Scientist: The binder covers a largely helical surface on a GAF domain-containing protein from Desulfovibrio.

The target is: MAQDYFRALRDVALVVNSSLELKDVLHKITEQTAATMGCKASTIRLLDSTGRFLLPSAAFGLSATYMRKGPVEVKRSGMDSEVLSGKTIHLKDAAADGRFQYPDSAKAEGLVSVLSAPLTAGGKVIGLIRVYSATEREFSADEETFMQAAAAVSALAIENARLHEALRNNYELLAKHAYSVYED

The starting minibinder, 64 residues long, is: MIEVYLKLQGKKYKFKADSPADIVIKLFKFAYKYVRKNKASKKEIKDVYDKVYEISKHIYKNSR

What is that surface like?

Colleague: It mixes hydrophobic target residues, such as Phe6, Ala13 and Leu156, with polar ones, such as Arg10, Asn17 and Thr145. Two binder helices lie across it. Every structure and binding effect discussed here is computed, and none is measured.

Scientist: Taking the start as the reference, what does isoleucine in place of both Phe28 and Tyr60 do?

Colleague: That variant is predicted to bind worse, with no reliable placement. In the reference, Phe28 rests on the target's Leu9, Arg10 and Ala13, while Tyr60 touches Phe6 and Asp142 and hydrogen-bonds to Thr145. Isoleucine may be too small to replace these rings, though either swap could be responsible.

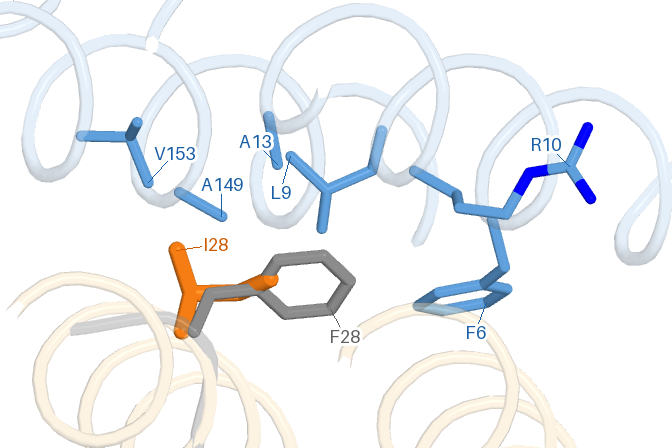
Isoleucine in place of Phe28 near Leu9, Arg10 and Ala13, with the old side chain gray, the new one orange and target residues blue. Only one of the repeated predictions is pictured each time, with dashes for its possible hydrogen bonds; the description keeps to bonds found in a majority of the models.

Scientist: And aspartate in place of Tyr53?

Colleague: It is predicted to be harmful. Tyr53 lies against the target's Phe6, Arg7 and Arg10 and hydrogen-bonds to Asp4. The variant's position is uncertain, but aspartate may be too short to make up for those contacts.

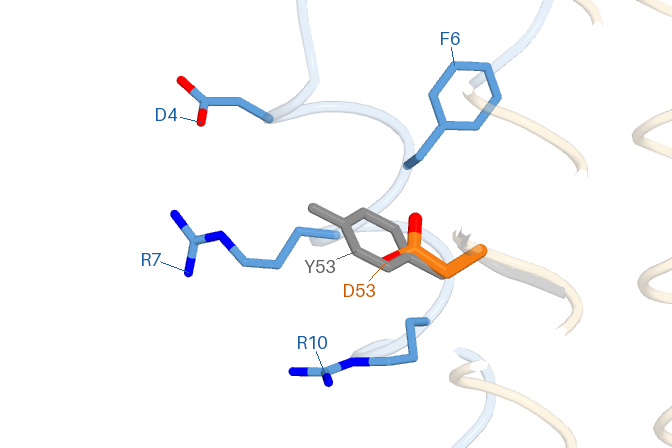
Aspartate in place of Tyr53, with the target's Asp4, Phe6, Arg7 and Arg10.

Scientist: What about leucine in place of Tyr32, with glycine in place of Tyr49?

Colleague: The pair is predicted to bind far worse, with no dependable docking. Both tyrosines meet the target's Asn17, Tyr49 through a hydrogen bond, and Tyr32 also covers Val16, Leu156 and Ala157. Glycine removes a whole side chain and may also loosen the helix.

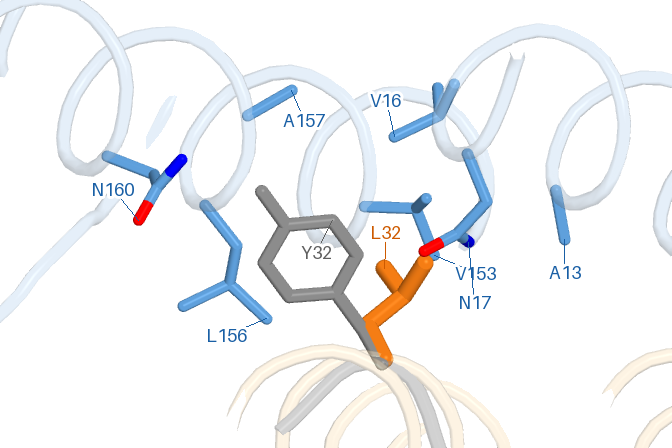
Leucine in place of Tyr32, overlaid on the earlier pose, near the target's Val16, Asn17 and Leu156.

Scientist: Arginine in place of Lys29?

Colleague: This is predicted to be harmless, but no gain, so lysine stays. Both side chains lie on the target's Ala152 and Leu156. Arginine adds a hydrogen bond to the Thr120 backbone, apparently worth little.

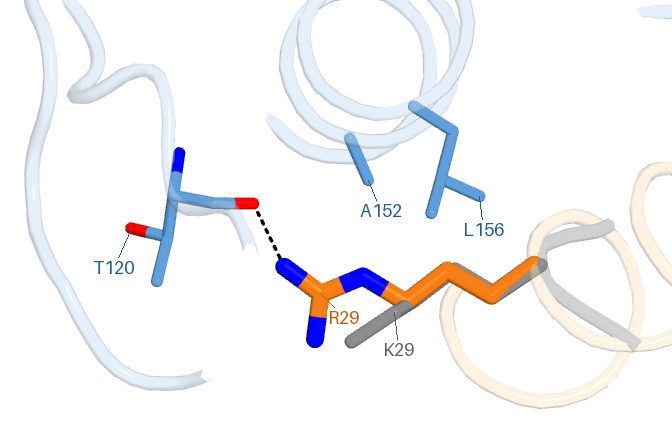
Arginine in place of Lys29, with the target's Thr120, Ala152 and Leu156.

Scientist: How does lysine in place of Tyr53 fare?

Colleague: It is predicted to bind worse, without a trustworthy pose. It gives up the ring that covers the target's Phe6, and plausibly puts an unwelcome positive charge near Arg7 and Arg10.

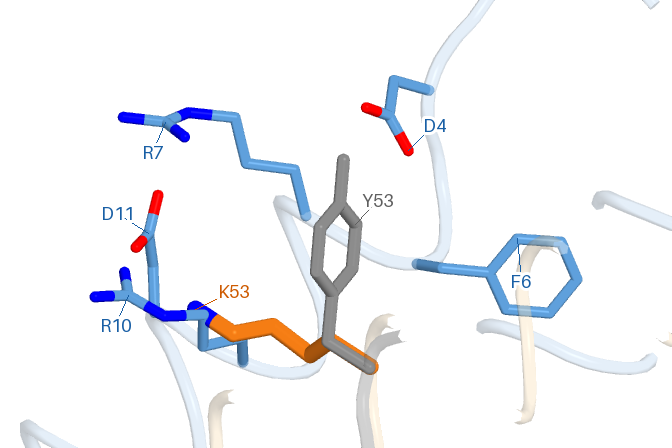
Lysine in place of Tyr53, overlaid on the earlier pose, near the target's Phe6, Arg7 and Arg10.

Scientist: Suppose we have threonine in place of Ile45, glutamate in place of Lys46 and alanine in place of Ser56.

Colleague: Together they are predicted to be helpful, and become the reference. Lys46 sits near the target's like-charged Arg10, whereas glutamate removes that repulsion and touches Leu14. Thr45 keeps the contact with Asn17, and Ala56 the one with Phe6. Charge relief is a plausible cause, but no swap is isolated.

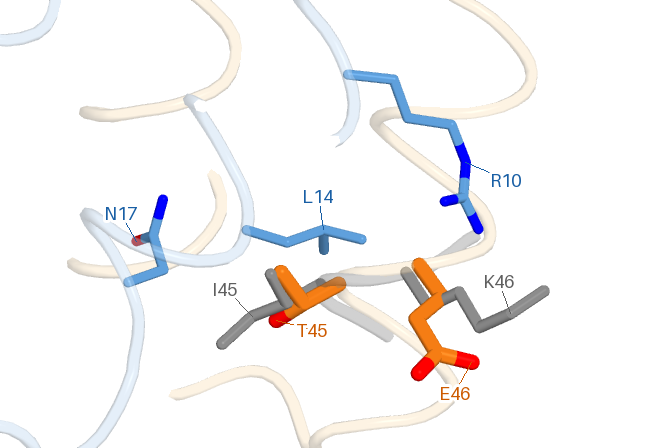
Threonine in place of Ile45 and glutamate in place of Lys46, with the target's Arg10, Leu14 and Asn17.

Scientist: Then valine in place of Tyr32, with leucine in place of Ala56?

Colleague: This variant is predicted to bind better, and both swaps carry forward. Valine trades tyrosine's contacts with the target's Val16, Asn17 and Ala157 for Ala13 and Val153, keeping Leu156. Leucine offers Phe6 more hydrophobic surface than alanine does. Either could tighten the fit.

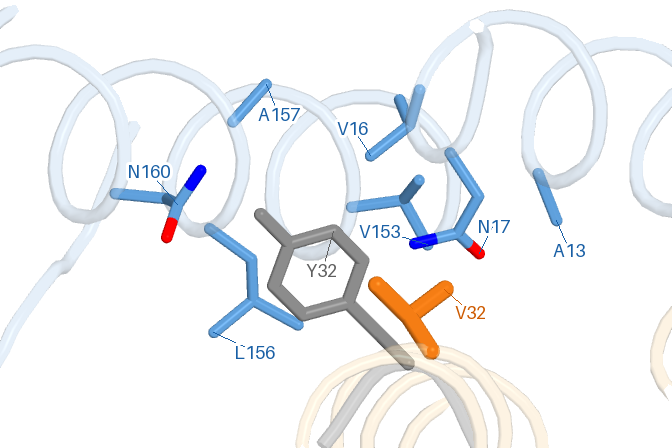
Valine in place of Tyr32, near the target's Ala13, Asn17, Val153 and Leu156.

Scientist: What of lysine in place of Arg36, plus phenylalanine in place of Tyr49?

Colleague: They are predicted to be harmful. Arg36 leans on the target's Asn160, which lysine only grazes. Phenylalanine keeps Ala13 and Leu14 but loses Arg10 and, lacking a hydroxyl, the hydrogen bond to Asn17.

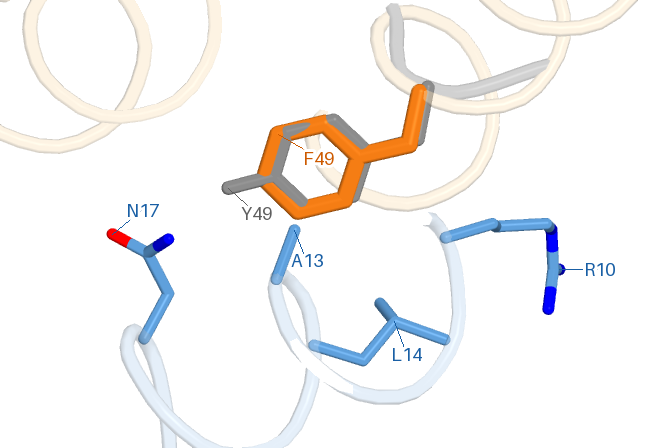
Phenylalanine in place of Tyr49, with the target's Arg10, Ala13, Leu14 and Asn17.

Scientist: And histidine in place of Val32, again with phenylalanine in place of Tyr49?

Colleague: The variant is predicted to bind worse. Histidine hydrogen-bonds to the target's Asn17 and Asn160 but leaves Ala13 and Val153, and Phe49 again lacks tyrosine's hydrogen bond. The new polar contacts seem not to repay those losses.

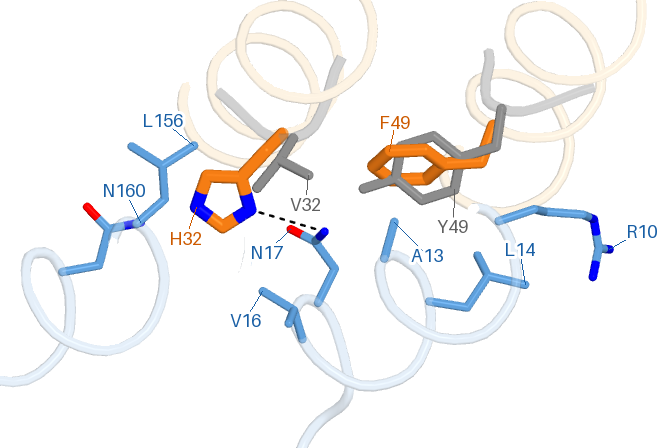
Histidine in place of Val32 and phenylalanine in place of Tyr49, near the target's Ala13, Asn17, Leu156 and Asn160.

Scientist: Phenylalanine in place of Tyr49, with alanine in place of Leu56?

Colleague: That combination is predicted to be very harmful. Phe49 loses the target's Arg10 and the bond to Asn17. Alanine still touches Phe6, but presumably covers much less of it than leucine.

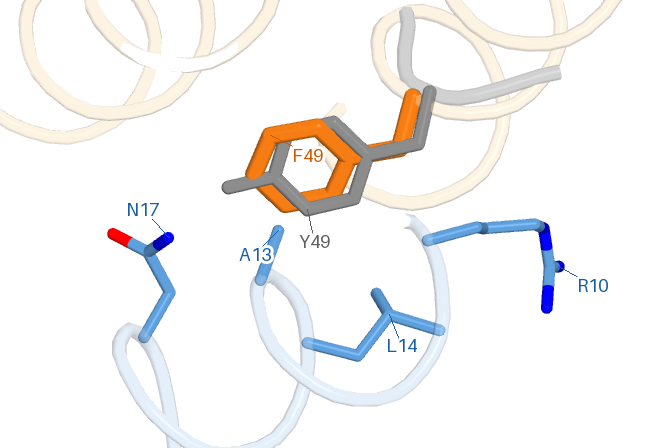
Phenylalanine in place of Tyr49, beside the target's Arg10, Ala13, Leu14 and Asn17.

Scientist: How about tyrosine in place of Glu46, with phenylalanine in place of Tyr49?

Colleague: This one is predicted to bind far worse. Tyr46 makes fuller contact with the target's Leu14, but removes a negative charge near Arg10, and Val32 slips off Ala13. Phe49 again loses Arg10 and the Asn17 bond. Its recurrence makes it a suspect, though it never appears alone.

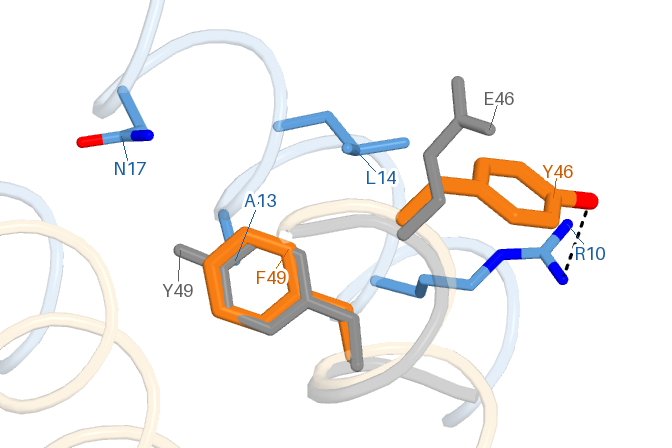
Tyrosine in place of Glu46 and phenylalanine in place of Tyr49, near the target's Arg10, Leu14 and Asn17.

Scientist: Consider tryptophan in place of Asp50 and glutamate in place of Tyr53.

Colleague: The pair is predicted to be helpful, and gives a new reference. Asp50's salt bridge to the target's Arg10 goes, and tryptophan finds no lasting partner. Position 53 moves from Phe6 and Arg7 to Arg10, while Val32 gains a backbone hydrogen bond to Asn17. Glutamate's extra reach may explain why it differs from aspartate here, although the surrounding binder differs too.

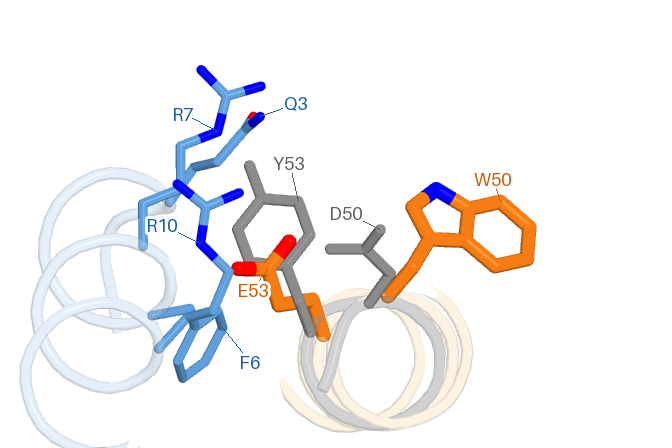
Tryptophan in place of Asp50 and glutamate in place of Tyr53, near the target's Phe6, Arg7 and Arg10.

Scientist: Methionine in place of Asp47?

Colleague: It is predicted to bind better, and is kept. Neither residue consistently touches the target, so direct contacts don't explain it. The effect may be indirect, since Phe28 and Glu53 now reach the target's Phe6, and Arg36 lies against Asn17.

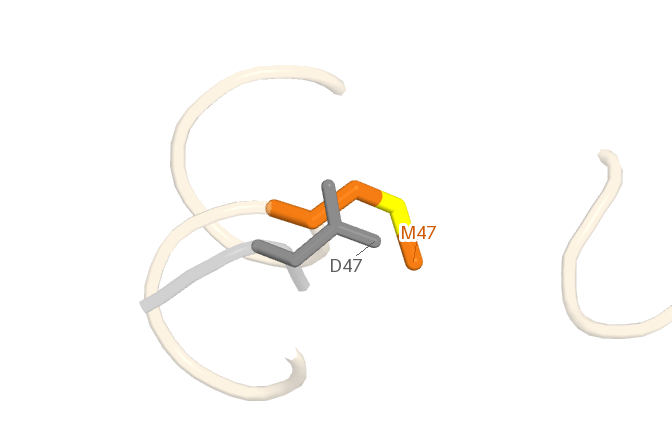
Methionine in place of Asp47, with no target residue close enough to draw.

Scientist: What happens with tyrosine in place of Val32, lysine in place of Arg36 and arginine in place of Lys39?

Colleague: The set is predicted to be very harmful. Tyrosine loses the target's Ala13 and Val153 and the backbone bond to Asn17. Lysine forfeits Arg36's hydrogen bonds to Asn17 and the Val16 backbone. Position 39 stays clear of the target, so the other two are likelier causes.

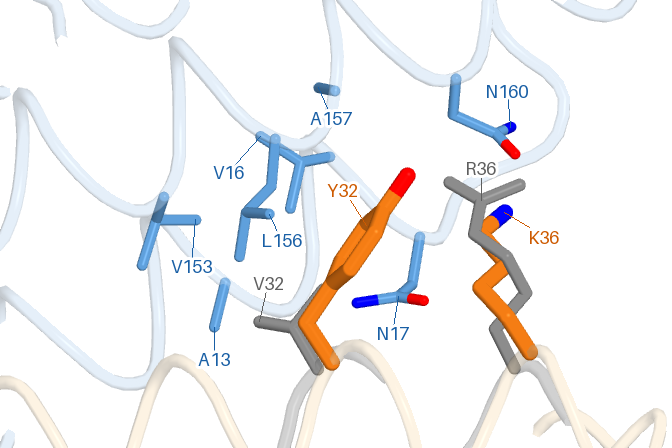
Tyrosine in place of Val32 and lysine in place of Arg36, near the target's Val16, Asn17, Leu156 and Asn160.

Scientist: And isoleucine in place of the binder's Lys14, aspartate in place of Trp50 and tyrosine in place of Glu53?

Colleague: That variant is predicted to bind far worse. Asp50 regains its salt bridge to the target's Arg10, but position 53 gives up its own for a hydrogen bond to Arg7. Val32 and Arg36 lose their bonds to Asn17. Binder position 14 stays off the interface.

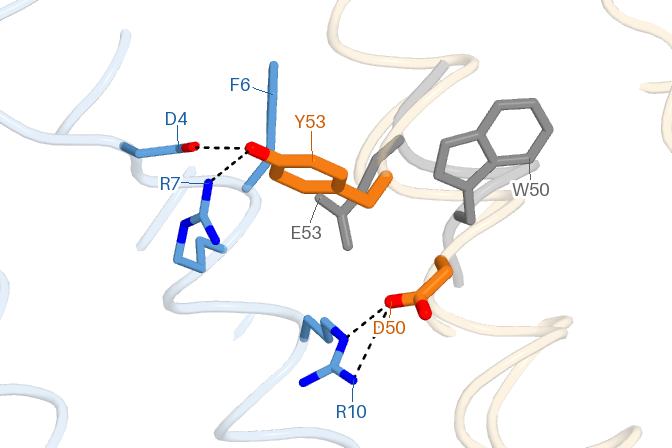
Aspartate in place of Trp50 and tyrosine in place of Glu53, near the target's Phe6, Arg7 and Arg10.

Scientist: What about aspartate in place of Trp50 alone?

Colleague: It is predicted to be harmless, with no gain, so tryptophan stays. The salt bridge to the target's Arg10 returns, while Arg36 loses some hold on Val16 and Asn17. This suggests that Glu53 drives the earlier gain, and that its loss hurts the preceding variant, though Ile14 could contribute.

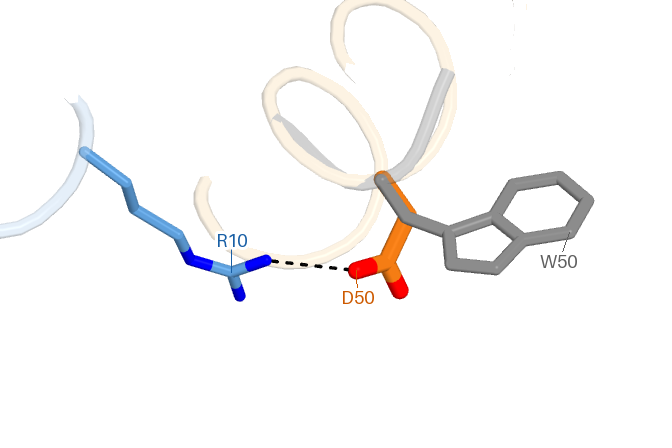
Aspartate in place of Trp50, with the target's Arg10.

Scientist: Which design comes out best?

Colleague: The reference carrying Val32, Thr45, Glu46, Met47, Trp50, Glu53 and Leu56. It is predicted to bind far better than the start, with a confidently modelled interface.

Its sequence is: MIEVYLKLQGKKYKFKADSPADIVIKLFKFAVKYVRKNKASKKETEMVYWKVEEILKHIYKNSR

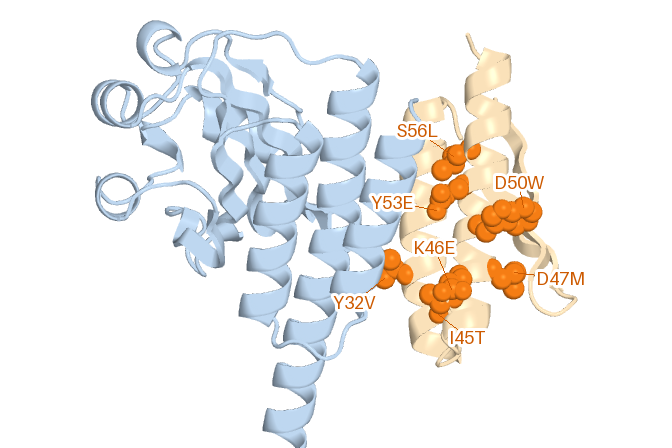
The final complex, with the target pale blue, the binder pale orange and side chains that differ from the start as orange spheres.

Scientist: So what does this target want from a binder?

Colleague: The predictions favor hydrophobic cover for the target's Phe6, from the binder's Phe28, Leu56 and Tyr60, and a compact Val32 against Ala13, Val153 and Leu156. Ala21, Val24, Ile25 and Lys29 extend the binder's contact along the target helix from Thr145 to Leu156. Among the polar contacts, they favor Glu53 pairing with the target's Arg10 and Arg36 hydrogen-bonding around Asn17, with Tyr49 kept over Arg10, Ala13 and Leu14.

They argue against positive charge near Arg10, rings at binder position 32, and smaller side chains at 28, 36, 49, 56 or 60, though most of that evidence comes from combined swaps. An extra hydrogen bond or salt bridge, as at 29 or 50, need not improve predicted binding.